Mutational study of a minibinder against a TonB C-terminal domain-containing protein

A phenylalanine projecting from a helix, beside a strand rich in glycine and valine, marked the site studied on a TonB C-terminal domain-containing protein from Betaproteobacteria. All structures and binding effects described here were computed, not measured, and may be mistaken.

The target sequence was: MIKPMWMAALALGSMPALAAGALDPYPVSVWTRVLFGVDGKPVEYTVVDEPKYPAKFVENVKVRVAQATIQPPLVDGKPVTLRSGVEMRFTVTPNADGGGSVRVDGLSVGPIPIQRSLASYPADIAANGGWEGQVLGVCTVGVLGRCKTVDVVAQPGMPESVRRYAKASLDGWVFEPQQVDGKAVESEYRLLMYLNTMDTTPEDFRQDKFERLLKKK

The starting minibinder, of 67 residues, was: MIKATIELIDKENGEYRATVEDEDGNTLDTEIIRAEDREELYEKLIFIIFAYDLAKNGEEVEFRIKE

Co-folded model of the target and the binder:
């Protein structure tokens, strides 16, 4: 059975009530632009928004990214370069006492989200007692860096307003597309959203929660 | 498991000491963090934690903040 890394890590969130002090975990993503050579190994890499991170962290990200290997794409049966994002995902699990724990979940290869947006929150959910759940959005990123299509994976009992919210949100995103042999290509981007609509503002683009902590207000 | 303890050491200047230890209790690093409020503290702290998570091959790092 294949468990998505971020969904399978819900074992951290399935703690026994008698032992748990942990609050809901959330992801933090750090992106690196990478040129993979014809042997599938990185030959250039730059951390996206590098100046906002401490130098020691950036150094360690680059060390880890330098070890990544892919199967190079083929054009007419011959290996060519891939220019792509590499997402390094961390899971932060806060505790009620202000501490917490941190783990790196892994790396994945894909187009880089460079602008993110949220659609209008569906007001009808609050009127009906709310809805809590996970929503998976699957975007086909076109060569111009926008979703050509957005599919939302249906869940039992998922309201149609939630589906529309997820789709409308991803429709507004802008990506840096992958390039095969120097040419932009279509690629897939998957976004797992956690929604709890009893709140007036969903916490559930949780992968940006930590970035809000990083930004000055 | 790597552990980080963050301790307030100078309230007037907003100074904290972050001590990072390995699972045997050996000190891996000690850093001084200056922060005016909790949000700024978290901004600086979490990337110190991430750096050690990465340095130790993805080993989970636990942290706590002492007053």
């Amino acid at each position: 059975m294949i468990k998505p890394m971020w969904m399978a890590a819900l074992a951290l969130g399935s703690m026994p009530a008698l032992a748990a002090g942990a609050l809901d975990p959330y992801p933090v993503s750090v992106w690196t632009r990478v040129l993979f050579g014809v042997d599938g190994k990185p030959v250039e890499y730059t951390v996206v928004d590098e100046p906002k991170y401490p130098a020691k962290f950036v150094e360690n990200v680059k060390v880890r990214v330098a070890q990544a290997t892919i199967q190079p794409p083929l054009v007419d049966g011959k290996p060519v370069t891939l220019r792509s994002g590499v997402e390094m995902r961390f899971t932060v699990t806060p505790n009620a006492d202000g501490g917490g724990s941190v783990r790196v979940d892994g790396l994945s290869v894909g187009p880089i989200p460079i602008q993110r947006s949220l659609a209008s929150y569906p007001a009808d959910i609050a009127a009906n007692g709310g809805w809590e759940g996970q929503v998976l959005g699957v975007c086909t990123v076109g060569v111009l860096g926008r979703c050509k299509t957005v599919d939302v994976v249906a869940q039992p009992g998922m309201p149609e307003s939630v589906r529309r919210y997820a789709k409308a949100s991803l429709d507004g995103w802008v990506f840096e597309p992958q390039q095969v042999d120097g040419k932009a290509v279509e690629s897939e981007y998957r976004l797992l959203m956690y929604l709890n609509t009893m709140d007036t503002t969903p916490e559930d683009f949780r992968q940006d929660k930590f970035e809000r902590l990083l930004k000055k207000k | 498991m790597i552990k980080a303890t963050i301790e307030l050491i100078d309230k007037e200047n907003g100074e904290y000491r972050a001590t990072v230890e390995d699972e045997d209790g050996n000190t891996l690093d000690t850093e001084i963090i200056r922060a005016e409020d909790r949000e700024e503290l978290y901004e600086k702290l979490i990337f110190i934690i991430f750096a050690y998570d990465l340095a130790k091959n993805g080993e989970e790092v636990e942290f706590r903040i002492k007053e």

In the starting model, the binder's helix laid F47 and F50 against that phenylalanine, target F57, while its fourth strand paired with the backbone of target G100 and V102. Each design was made from the best one so far, called the template.

The first mutation, F63Y, was predicted to be tolerated, with no gain to justify a new template. The tyrosine kept the backbone hydrogen bond to target G100, lay along G99 to S101 as before, and also reached V102. There appeared to be room for its hydroxyl.

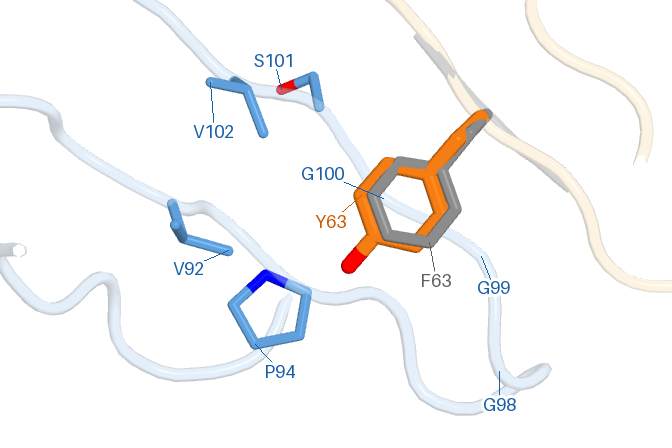
F63Y near target G99 to V102, with the old side chain gray, the new one orange and target residues blue. Only one of the repeated predictions is pictured each time, with dashes for its possible hydrogen bonds; some don't hold up in repeat predictions, and the text doesn't count them.

Together, E43L, I49V and E60V were computed to be unfavorable. In the template, binder E43 rested against target L213, binder I49 met target V102, and binder E60 hydrogen-bonded to target S101. Valine cannot make that side-chain bond, but the variant could not be placed reliably and no single cause could be identified.

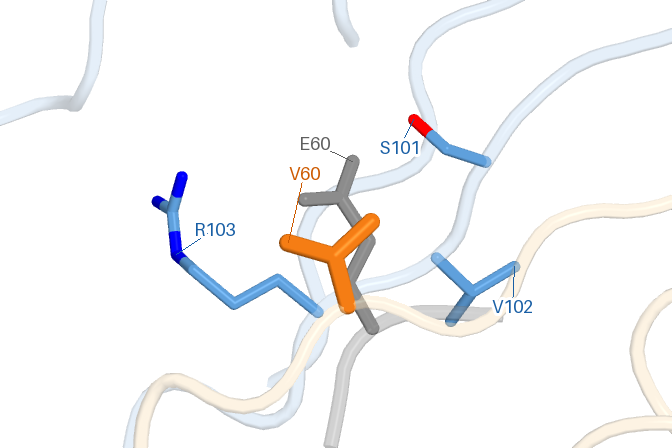
E60V beside target S101, V102 and R103.

A design combining E39R, F50Y and F63Y was expected to be a much weaker binder. Binder E39 had only grazed target L213, whereas F50 had sat among hydrophobic target residues including V28, F57 and F90. Since F63Y alone was tolerated, suspicion fell on the other mutations or the combination, though no dependable structure emerged to settle it.

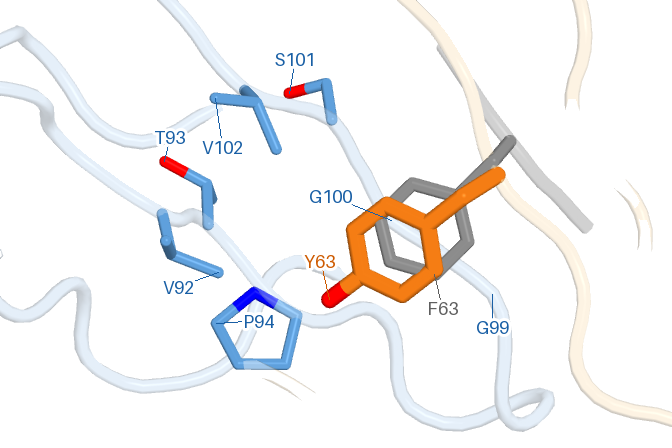
F63Y with target V92 to P94 and G99 to V102.

F47W, D53W and I65Y made the design less likely to bind, by the model. Binder F47 had fitted against target Y53, P54 and F57, binder D53 had hydrogen-bonded to the backbone of target V104, and binder I65 had brushed target G98. The larger rings may have crowded the interface, but their placement was uncertain.

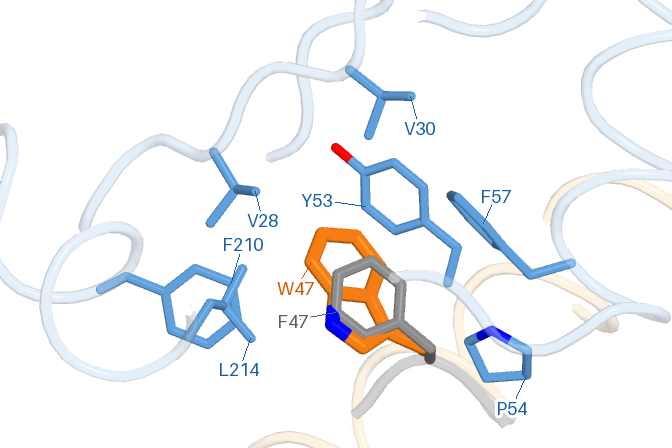
F47W among target Y53, P54, F57, F210 and L214.

V61L alone was predicted to be severely damaging. Binder V61 had paired through its backbone with target V102, and the variant had no convincing bound arrangement. Leucine offers the same backbone groups, so its greater bulk or weaker preference for strands may have disturbed the pairing indirectly.

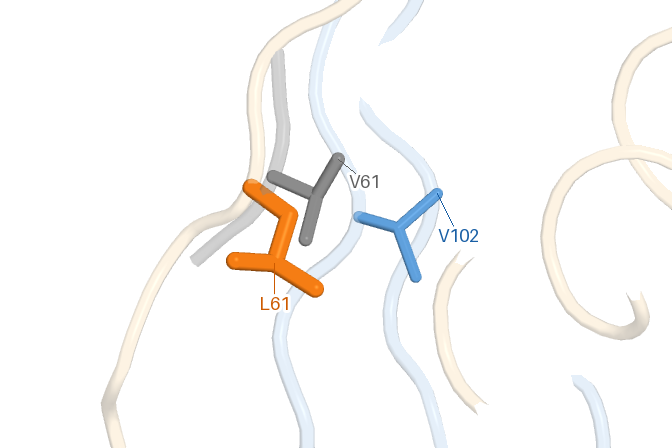
V61L next to target V102.

The combination of D29E, Y42M and G58P was predicted to be harmful. Binder D29 had formed a salt bridge with target K56, binder Y42 had hydrogen-bonded to the backbone of target G98, and binder G58 had lain near target R64 and V104. Methionine lacks the hydroxyl and proline restricts the backbone, but without a trustworthy model both remained only possible explanations.

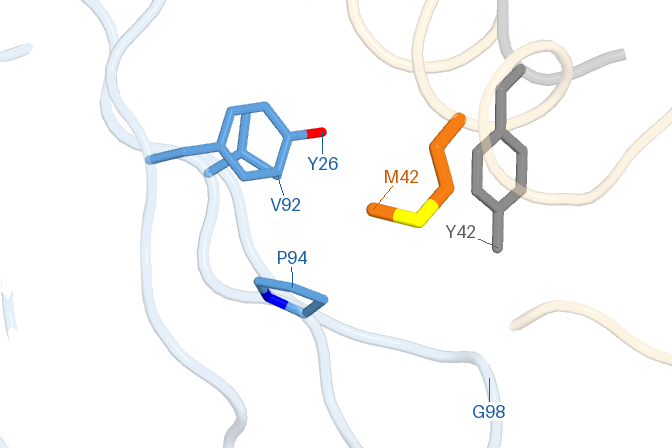
Y42M with target Y26, V92, P94 and G98.

E15L was predicted to be harmless, and the template stayed as it was. Neither side chain at this position on the binder's second strand made lasting contact with the target.

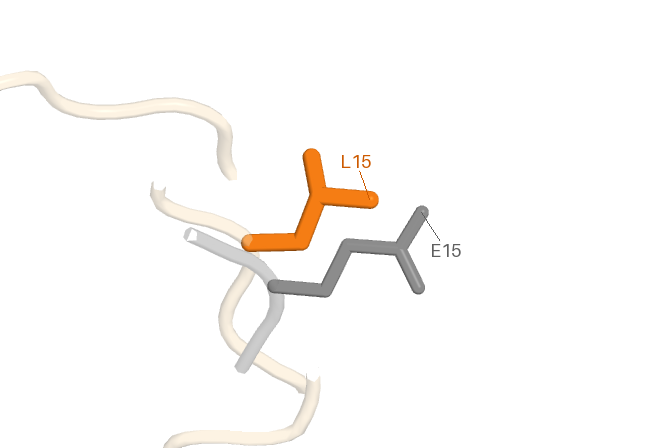
E15L, with no target residue near enough to draw.

Introducing F47L, A55L and F63Y was computed to be unfavorable. Leucine removed the aromatic ring that had met target Y53 and F57, and added bulk at binder loop position 55, which had skimmed target N60. Either could have mattered, as the binding geometry was left unresolved.

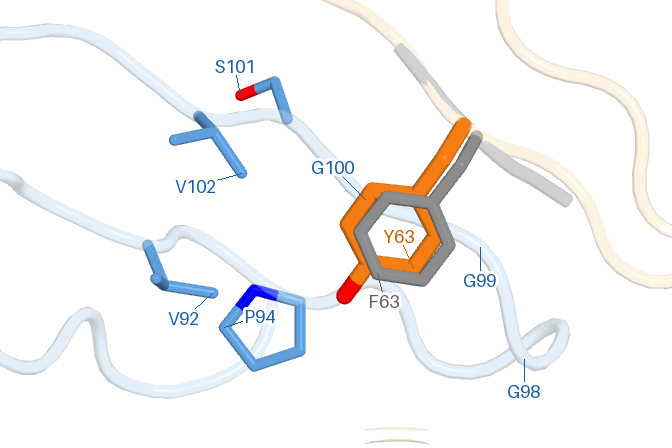
F63Y alongside target V92, P94 and G98 to V102.

With F63K, the design was expected to be a weaker binder, and it could not be positioned with confidence. Phenylalanine and tyrosine had both lain along target G99 and G100, suggesting that a flat ring covered this exposed backbone better than a flexible, charged chain.

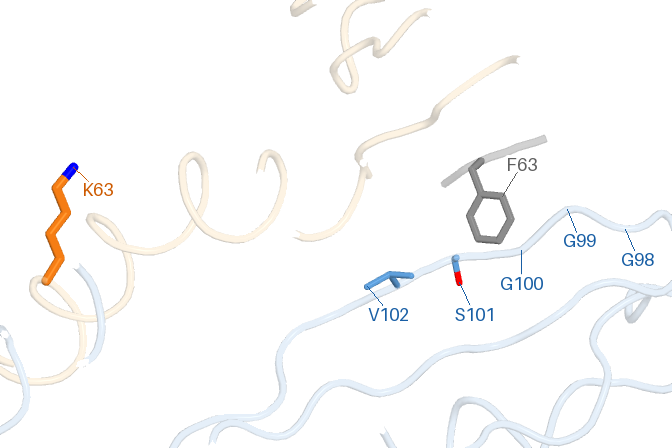
F63K laid onto the earlier design's pose, beside target G98 to V102.

The loop mutation N57E was predicted to be advantageous and gave a new template. The asparagine had scarcely reached target R64, while the glutamate settled against target D105 and G106. The binder shifted, bringing its Y42 onto target P94 and its I46 onto target V28 and F90, while losing contacts that included the salt bridge from its D29 to target K56. The benefit may have come from this repositioning.

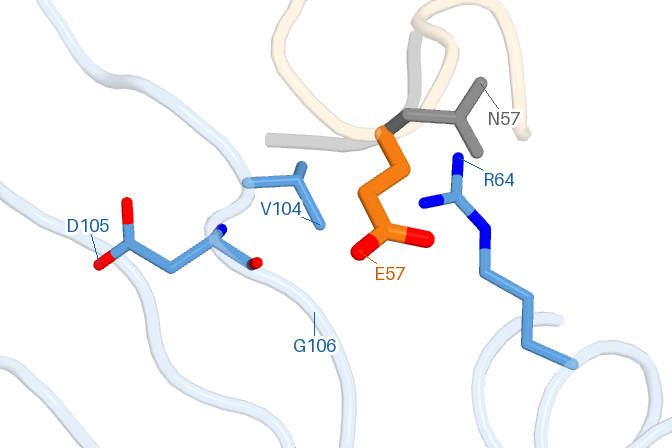
N57E with target R64, V104, D105 and G106.

Mutating the neighboring binder residue, K56V, was predicted to be damaging. The lysine had made only glancing contact with target V104, and valine made none that persisted. The binder moved again and gave up the new packing of its Y42 and I46, which suggested an indirect effect through the loop.

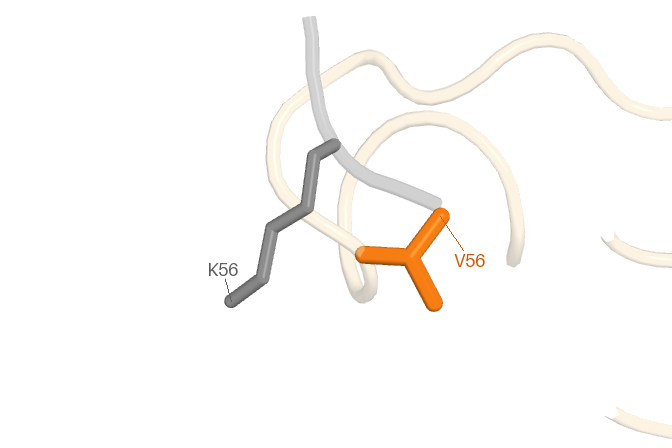
Binder K56V, with no target residue within drawing range.

E15K, F50Y and A51G together were computed to be favorable, and all were carried forward. Binder K15 stayed clear of the target, and Y50 retained the phenylalanine's contacts with target F57, F90, V102 and V104. Binder G51 exchanged alanine's packing against target K56 and F57 for a backbone hydrogen bond to target N60, while binder E57 gained a salt bridge with target R64. No mutation could be credited alone, but tyrosine was evidently acceptable at position 50 in this setting.

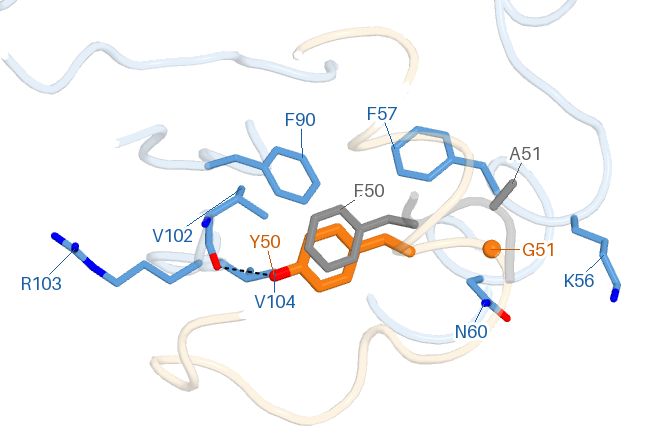
F50Y and A51G near target K56, F57, N60, F90 and V104.

Y52N, at the end of the binder helix, was predicted to be helpful and entered the template. The tyrosine had by then only fleeting contact with target K56 and N60, whereas the shorter asparagine hydrogen-bonded to target K56. Binder Y50 also came against target N60 and V61 and left V102. A compact polar residue may have suited this polar edge better.

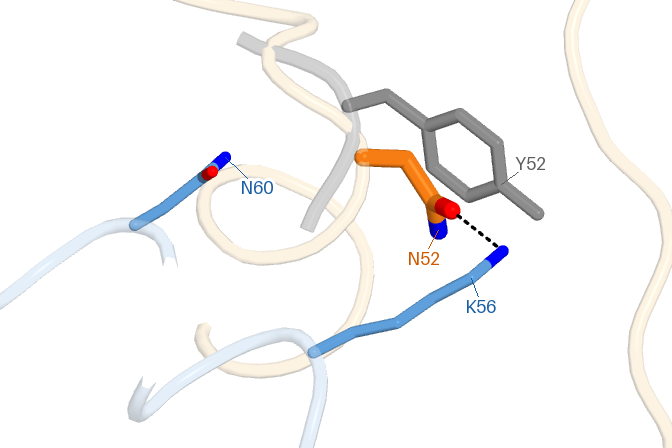
Y52N beside target K56 and N60.

The design carrying E40D, V61A and F63Q was far less likely to bind, by the model. Binder E40 had formed a salt bridge with target K216, and binder V61 and F63 had paired with the target strand. Losing the ring at position 63 recalled F63K, although the simultaneous changes and an unreliable structure prevented a firm attribution.

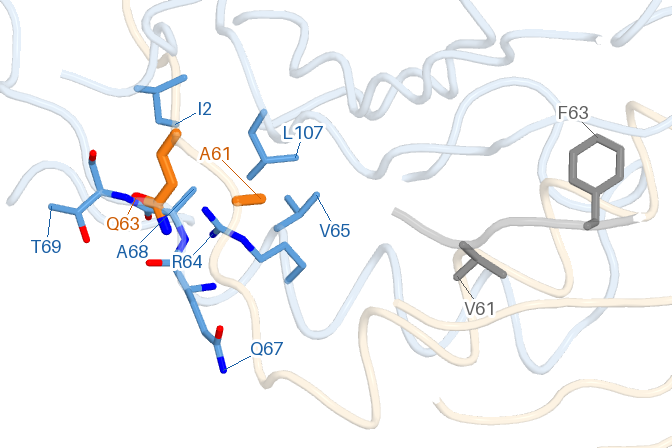
F63Q and V61A laid onto the earlier design's pose, with target I2, R64, V65, Q67 to T69 and L107.

E60F was computed to be neutral and was not retained. The glutamate's hydrogen bond to target S101 disappeared, while the phenylalanine still leaned on target R103. That bond therefore seemed dispensable, at least with a ring in its place.

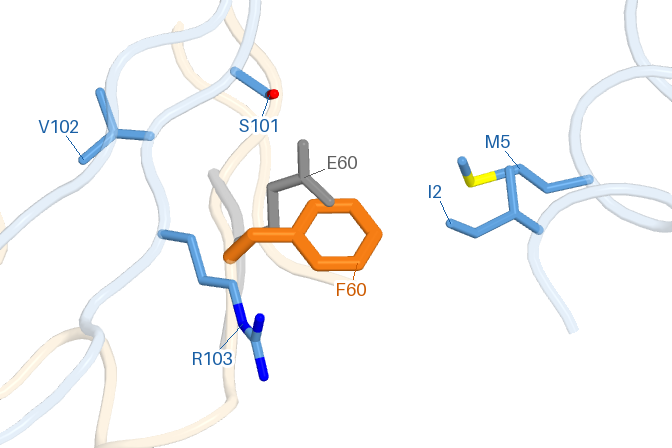
E60F with target I2, M5 and S101 to R103.

E57G was predicted to be very harmful. Glycine lost the salt bridge to target R64 and the contact with G106, and binder Y50 came away from target F57 and N60. The glutamate may have anchored the loop and so helped seat the helix, and glycine's flexibility could have added to the cost.

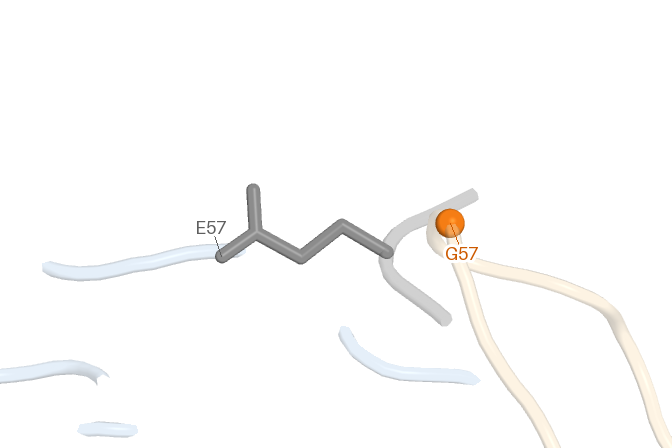
E57G with the old binder laid onto the new pose and no target residue close enough to show.

E39R, Y50F and V61A were jointly predicted to be tolerated, leaving the template unchanged. Binder position 39 traded a salt bridge with target R212 for contact with target Y26, binder F50 stayed against target F57 and F90, and binder A61 kept its pairing with target V102. As the binder shifted, its E57 lost the salt bridge to target R64, a loss perhaps offset by new contacts with target V28 and N60.

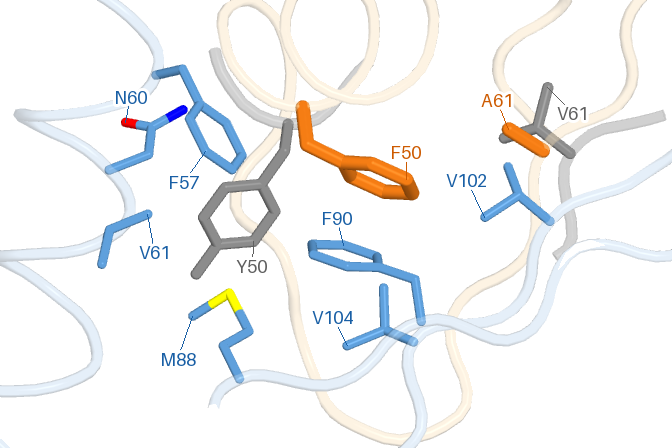
Binder Y50F and V61A among target F57, N60, M88, F90, V102 and V104.

The best design overall carried E15K, F50Y, A51G, Y52N and N57E. It had a confidently modelled interface and was expected to be a much stronger binder than the starting design.

Its sequence was: MIKATIELIDKENGKYRATVEDEDGNTLDTEIIRAEDREELYEKLIFIIYGNDLAKEGEEVEFRIKE

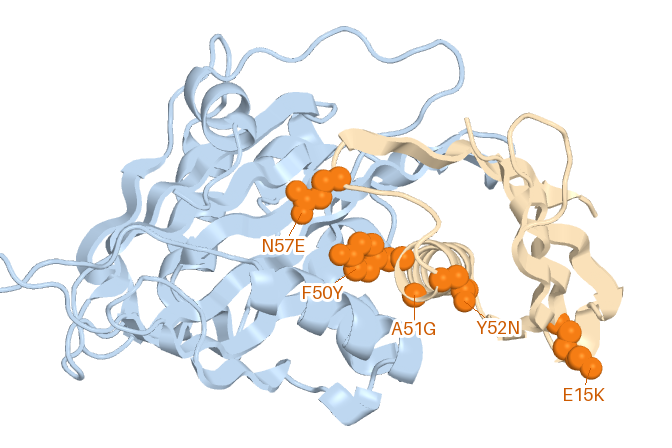
The final complex, with the target pale blue, the binder pale orange and side chains that differ from the start as orange spheres.

For this target, the predictions favored a helix covering the hydrophobic surface around target F57 and F90, with binder I46, F47 and either phenylalanine or tyrosine at position 50. Binder Y42 reached the backbone of target G98, and acidic binder residues 37, 39 and 40 faced target R212 and K216, although none of these was tested alone. At the helix's other end, the predictions preferred asparagine at binder position 52, facing target K56, and glutamate at position 57, near target R64 and G106.

They also favored a binder strand paired with target G100 to V104, carrying a small residue such as valine at position 61 and an aromatic ring at 63, while positions 15 and 60 were more permissive. The clearest choices to avoid in the binder were leucine at 61 and glycine at 57, followed by lysine at 63 and valine at 56.